The target is a phage protein.

Target sequence: MNELTRLKDAITSTIKLAMPQLQTVEAFPKMLEGITEPALHYAITGLDQAADPGDGRSCLRATFEARVRVDPELAQAPLQAAVLAAQLLELLRCQQWNLDFVEGATAVWAKPAGTAADPAYRAEWIVQWQQLVYLGQEQWPWPDQPPGTLVLGFSPDTGPGHEDRYQSPEHMA

Starting minibinder sequence: DEEIILAMKSEDYTVKLRIDIEPEGDVYYINIYLLIKTKKRLKSITYEEKAKTLEEALKIAFKVAEEVMKNAEELVKLVEQ

Here is the predicted structure of the unmutated complex.
Amino acid sequence: MNELTRLKDAITSTIKLAMPQLQTVEAFPKMLEGITEPALHYAITGLDQAADPGDGRSCLRATFEARVRVDPELAQAPLQAAVLAAQLLELLRCQQWNLDFVEGATAVWAKPAGTAADPAYRAEWIVQWQQLVYLGQEQWPWPDQPPGTLVLGFSPDTGPGHEDRYQSPEHMA
Amino acid sequence: DEEIILAMKSEDYTVKLRIDIEPEGDVYYINIYLLIKTKKRLKSITYEEKAKTLEEALKIAFKVAEEVMKNAEELVKLVEQ
């Protein structure tokens, strides 16, 4: 799936540039050990169908989950993890990763990953957000029009292969 | 089924509107697809209206198209906020 791969690469590179203090930035991590903190790991945790944009492409709503983690032995580890989460939240404002098939992030939130009662608790925060991702080729067969040009199609002469049958209101017989 | 197509393009933005009118039983569904692209933003707005007659459905569709035509630059500004 080329669009999701391009999105993953753009997210990873953008986070690395914007948050250079992170020692690890990894999508869909395989590893169980050897993480160098501060770290950010993320993945797609859900895909839903969403309303198409109307230009021939399909649309998915992707749910992302990132986990930001600092060394739990730091004196202010919980605060430092929250600061990293807040920086990611700021990066996500209106964020489209400079891609022309992704809408801005929505449904953005952050919370601590565990409870203080857990003895294995790491200084880790969860950041979750959603983005609409358009899949496929844009299919807009009408030629570029001067601003405000309006055309109409009437059944059965609508849809793919009938584009030359659409008329302006001025030229309707 | 009727379809209304509006495209507005400049150096700085593209606004595309597609409106499909689909009869189903005694109701006409007006499906509205508005796509706005700027140098930095991409946004779609998709929603549905209903009407009892084709005449009413066309009136709704032309009103939406007119509003998009008149307000394209304002829509672009809102998307860029």

Nothing here was measured: all structures and effects on binding come from computational prediction.

## Position 6

What does changing the binder's first strand from L to Q at position 6 do?

Prediction: The edit is expected to hurt binding. Q6 rests against target L150, as L6 does, but a polar amide is probably a poorer partner for that hydrophobic side chain. The starting design remains the baseline.

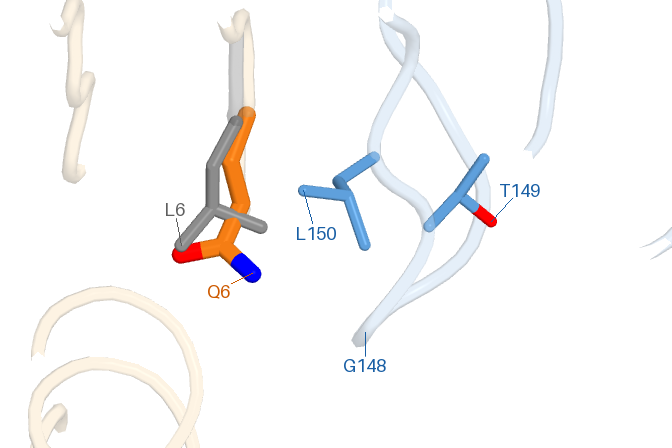
L to Q at position 6 near target G148, T149 and L150, with the old side chain gray, the new one orange and target residues blue. Only one of the repeated predictions is pictured each time, with dashes for its possible hydrogen bonds; some don't hold up in repeat predictions, and the text doesn't count them.

## Positions 37 and 42

How does the binder fare with K to R at position 37 in strand 3 and L to F at position 42 in strand 4?

Prediction: Binding is predicted to diminish, so neither edit stays. Binder K37 forms a salt bridge with target D100, whereas R37 sits near the like-charged target R57. Binder F42 keeps leucine's contact with target Y134 but loses F101 and a backbone hydrogen bond to Q96. Either change could be responsible.

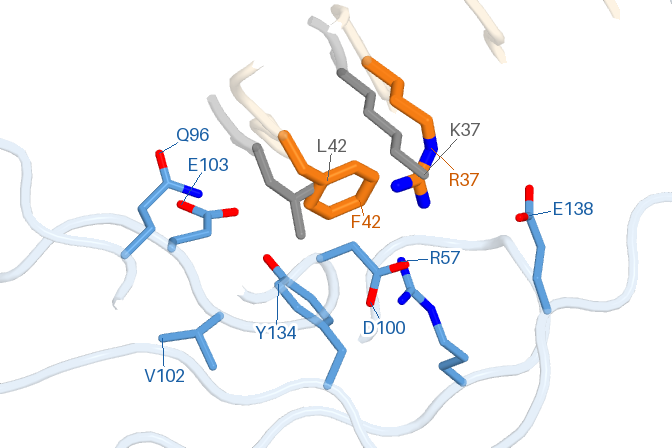
L to F at position 42 and K to R at position 37, with target R57, Q96, D100 and Y134.

## Positions 18, 43 and 44

What follows from R to H at position 18 in strand 2, plus K to Q at position 43 and S to F at position 44 in strand 4?

Prediction: These edits are expected to hurt greatly and are dropped. The variant has no reliable modelled placement. In the baseline, binder R18 hydrogen-bonds to the backbone of target G54, S44 bonds to target E103 and Y134, and K43 only grazes those two. Phenylalanine lacks serine's hydroxyl and may not fit, though its effect is not isolated.

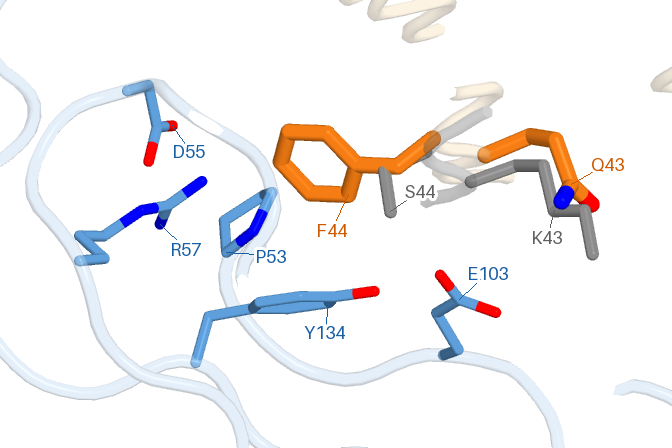
S to F at position 44 and K to Q at position 43, with target P53, E103 and Y134.

## Positions 5, 9 and 41

What about I to W at position 5 and K to I at position 9 in strand 1, with R to L at position 41 in strand 4?

Prediction: Binding is expected to stay about the same, and the baseline stands. Like isoleucine, binder W5 touches target W140, W142 and Y166; it trades packing on V151 for P141 and adds a backbone hydrogen bond to Q145. Binder I9 meets target P147 but gives up a salt bridge with D144, and L41 loses target C94, only brushing Q96. Gains and losses may cancel.

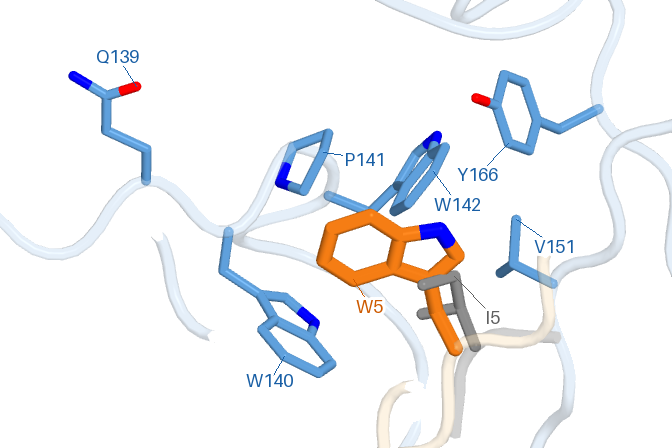
I to W at position 5, with target W140, P141, W142, V151 and Y166.

## Positions 41 and 62

What is the effect of R to M at position 41 and F to V at position 62, in the helix?

Prediction: The pair is predicted to diminish binding and is set aside. Binder F62 lies against target L150 and L152, which valine seems too short to reach. Binder M41 also loses arginine's contact with target C94, so the cost may be shared.

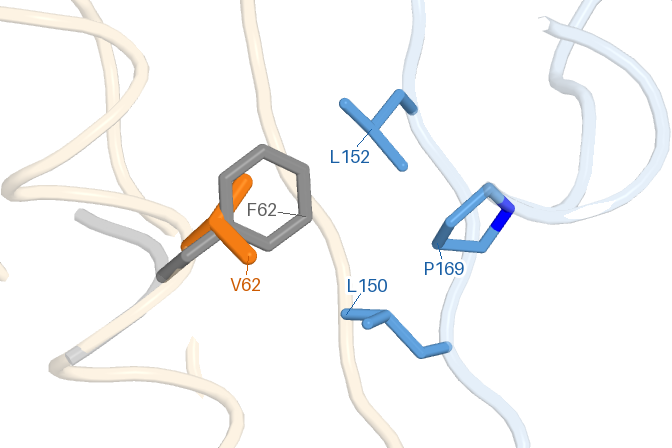
F to V at position 62, with target L150, L152 and P169.

## Position 2

Does E to H at position 2, at the start of strand 1, make a difference?

Prediction: It is expected to help. Binder H2 keeps glutamate's contact with target F154, and now also packs against S155 and hydrogen-bonds to its backbone. A ring that can both pack and bond plausibly suits this aromatic and polar spot. This variant becomes the baseline.

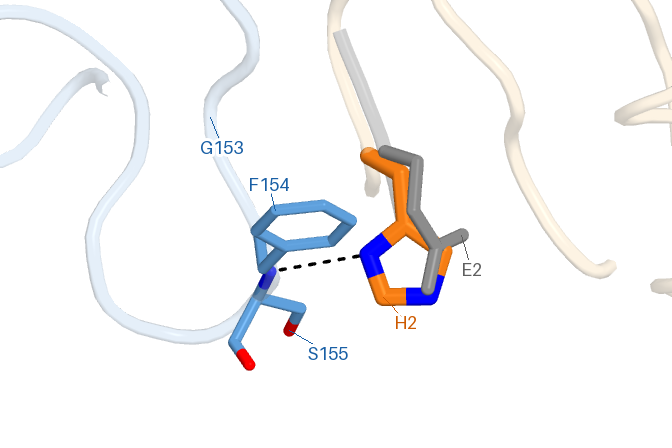
E to H at position 2, with target G153, F154 and S155.

## Positions 1, 3 and 5

What comes of D to M at position 1, E to Q at position 3 and I to W at position 5?

Prediction: Together they are predicted to boost binding, and all join the baseline. Binder M1 adds backbone hydrogen bonds with target S155 to the one with T158. Binder Q3 keeps glutamate's bonds to target G153 and Y166. Binder W5 again gains target P141 and Q145, while binder residues 6 to 8 meet target G148.

Closer strand pairing or the removal of two negative charges near an acidic target may contribute. Tryptophan cannot take sole credit, having appeared earlier in a neutral variant.

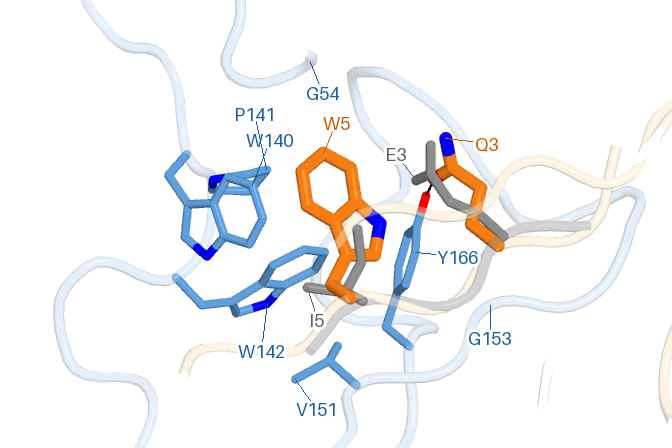
I to W at position 5 and E to Q at position 3, with target W140, P141, W142, G153 and Y166.

## Positions 17, 42 and 62

How do L to F at position 17 in strand 2, L to K at position 42 and F to Y at position 62 play out?

Prediction: A steep drop in binding is predicted, and the baseline is kept. No dependable complex emerges. Binder L42 normally packs against target F101 and Y134, and F62 against target L150 and L152, so a new charge and hydroxyl may be unwelcome there. Binder L17 hardly reaches target W140, leaving its part unclear.

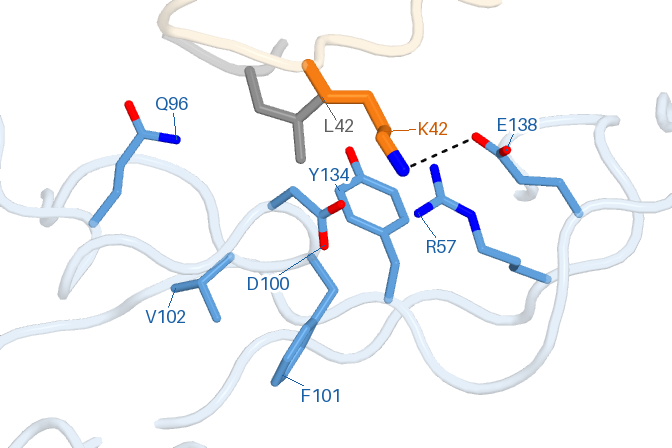
L to K at position 42, with target Q96, F101, V102 and Y134.

## Positions 16 and 37

What happens with K to F at position 16 in strand 2 and K to H at position 37?

Prediction: The edits are expected to hurt badly and are discarded. Binder F16 touches target D55 and E138 but loses lysine's salt bridge with E138 and packing on W140. Binder H37 gains hydrogen bonds to target D100 and E138, where K37 only skims D100 in this baseline. Those gains apparently cannot offset the losses, which include binder W5's contacts with target P141 and Q145.

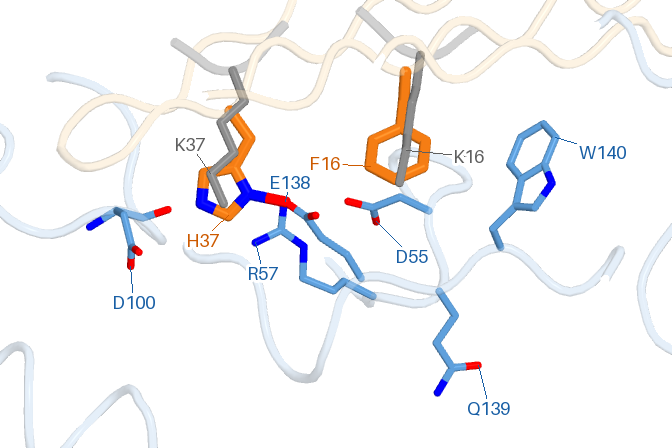
K to F at position 16 and K to H at position 37, with target D55, D100, E138 and W140.

## Positions 5, 41 and 43

Where do W to K at position 5, R to P at position 41 and K to Y at position 43 lead?

Prediction: They are predicted to diminish binding sharply, so none is kept. The binder's placement becomes uncertain. K5 would put a charge among target W140, W142 and Y166, and proline could distort strand 4 where binder R41 meets target C94. The separate effects, including Y43's, are unknown.

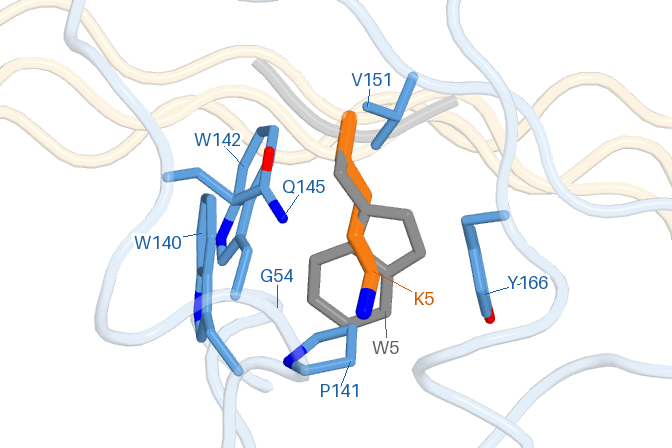
W to K at position 5, with target W140, P141, W142 and Y166.

## Positions 35 and 42

How does binding respond to L to V at position 35 in strand 3 and L to I at position 42?

Prediction: The pair is expected to help and enters the baseline. Binder V35 keeps target P53 and D55 but releases Y134. Binder I42 loses the backbone bond to target Q96, yet adds D100 and V102 to its packing on F101 and Y134. Both new residues are beta-branched, which favors strands and may improve the fit, though neither is tested alone.

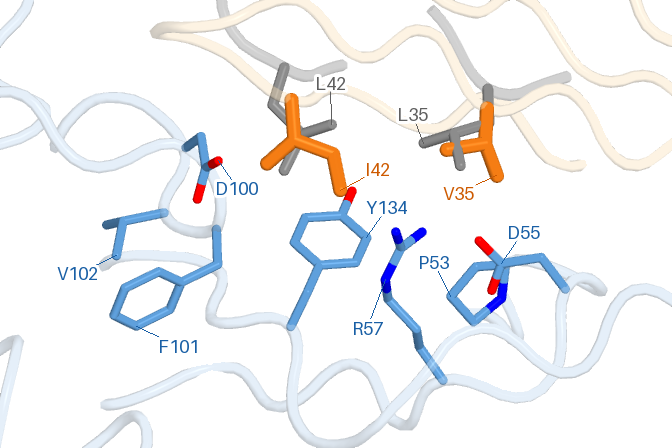
L to I at position 42 and L to V at position 35, with target P53, D55, F101, V102 and Y134.

## Positions 6 and 18

What do L to H at position 6 and R to V at position 18 bring?

Prediction: A large loss of binding is expected, and the baseline holds. The complex cannot be modelled with confidence. The edits replace binder L6, which packs on target G148 and L150, with a more polar residue, and remove the side chain that hydrogen-bonds to target G54. Both changes echo earlier setbacks.

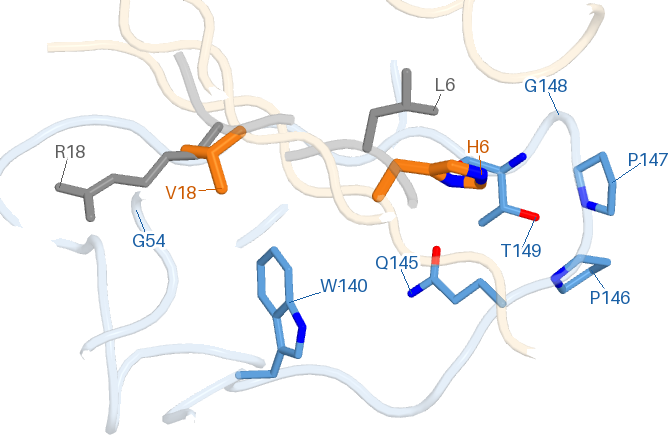
L to H at position 6 and R to V at position 18, with target G54, P147 and G148.

## Positions 8 and 16

What results from M to L at position 8 in strand 1 and K to F at position 16?

Prediction: This combination is predicted to diminish binding and is left behind. Binder L8 touches target G148 just as methionine does. Binder F16 leaves target E138 and W140 for G54 and D55, and binder W5 again loses target P141 and Q145. The repeated pattern suggests position 16 is responsible, even though binder K37 now bridges to target E138.

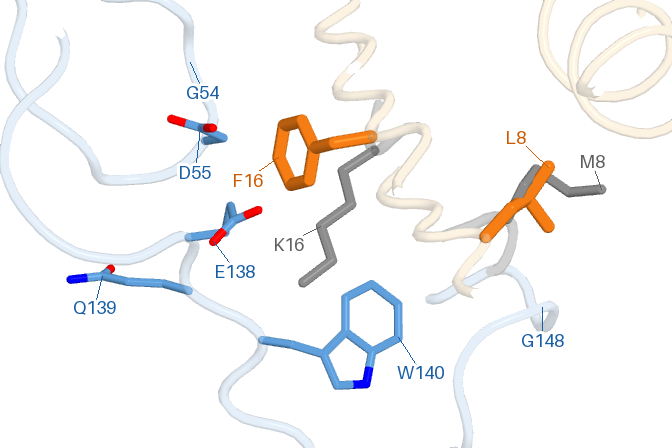
K to F at position 16 and M to L at position 8, with target D55, E138, W140 and G148.

## Positions 5 and 62

How do W to M at position 5 and F to N at position 62 affect the binder?

Prediction: They are expected to hurt severely, and neither carries forward. Binder M5 keeps tryptophan's contacts except target Y166. Small, polar N62 loses target L150 and L152 altogether. That looks the likelier cause, since every variant replacing F62 fares worse, but it is never replaced alone.

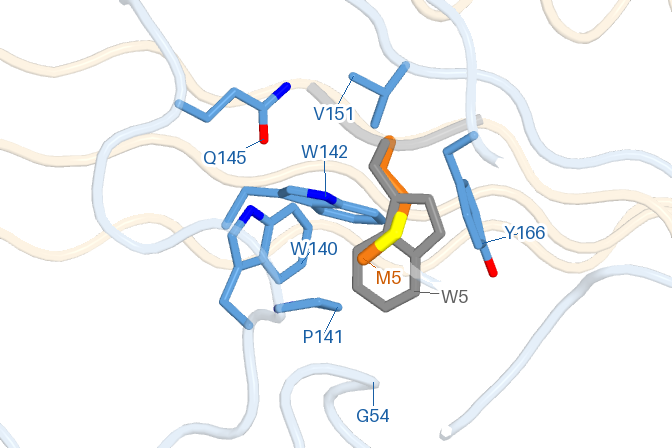
W to M at position 5, with target W140, P141, W142 and Y166.

## Position 17

What does L to Y at position 17 do by itself?

Prediction: It is predicted to diminish binding greatly, so leucine stays. Binder L17 only grazes target W140, and Y17 makes no lasting contact. The contacts do not explain so large an effect; a bulky ring may disturb the binder's own fold, which would also fit the earlier F17 variant.

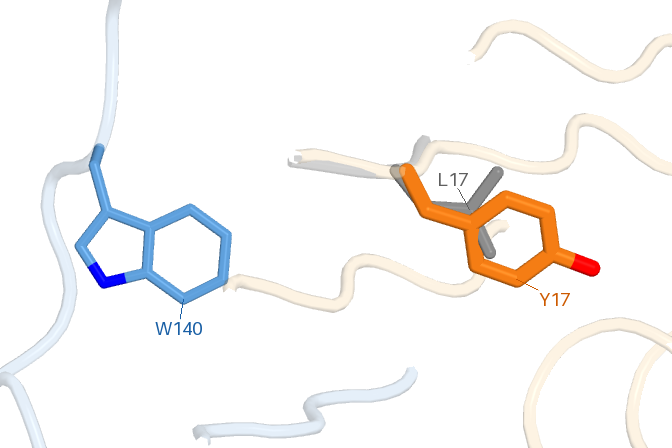
L to Y at position 17, with target W140.

## Positions 7, 43 and 44

What happens with A to L at position 7 in strand 1, K to R at position 43 and S to R at position 44?

Prediction: Binding is expected to suffer heavily, and the baseline is unchanged. Binder L7 keeps alanine's backbone bond with target G148, but R43 loses the salt bridge that K43 makes with target E103 in this baseline. Binder R44 bonds to the backbone of target A51 while giving up P53 and Y134. As with phenylalanine, the site may be too tight for a large residue.

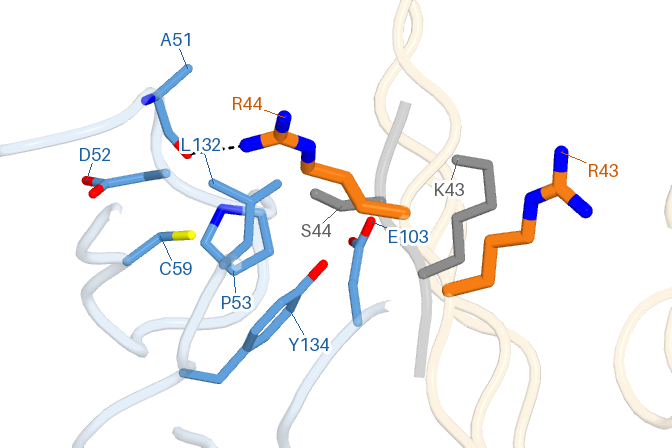
S to R at position 44 and K to R at position 43, with target A51, P53, E103 and Y134.

## What the predictions favor

The best design carries M1, H2, Q3, W5, V35 and I42. It is predicted to bind far better than the start, with a confidently modelled interface.

Final sequence: MHQIWLAMKSEDYTVKLRIDIEPEGDVYYINIYLVIKTKKRIKSITYEEKAKTLEEALKIAFKVAEEVMKNAEELVKLVEQ

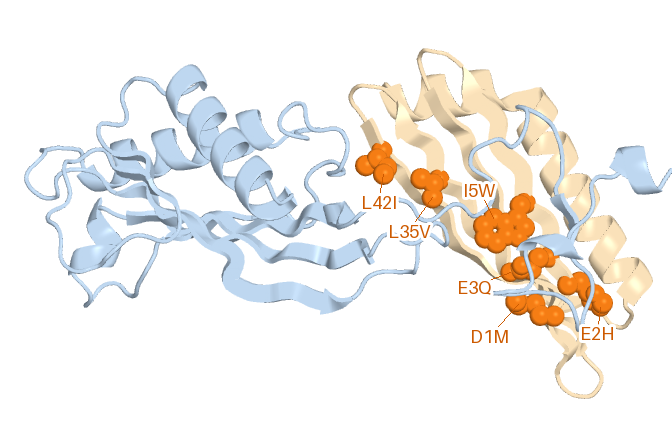
The final complex, with the target pale blue, the binder pale orange and side chains that differ from the start as orange spheres.

Along the target stretch from G148 to S155, the predictions favor a binder strand paired through its backbone. It carries histidine at position 2 beside target F154 and S155, and a large hydrophobic residue at position 5 against target W140, W142 and Y166. Binder L6 and F62 supply hydrophobic cover for target L150, with F62 also reaching L152.

Around target P53, F101 and Y134, they favor compact, branched hydrophobic residues at binder positions 35 and 42 and a small hydrogen-bonding serine at 44. Binder K16, K37 and K43 pair with target E138, D100 and E103, while binder R18 bonds to the backbone of target G54.

The predictions disfavor polar residues at binder position 6, aromatic rings at 16 and 17, bulky side chains at 44, and replacing R18 or F62. Most of these lessons come from combined edits; only the benefit of H2 and the costs of Q6 and Y17 are seen in isolation.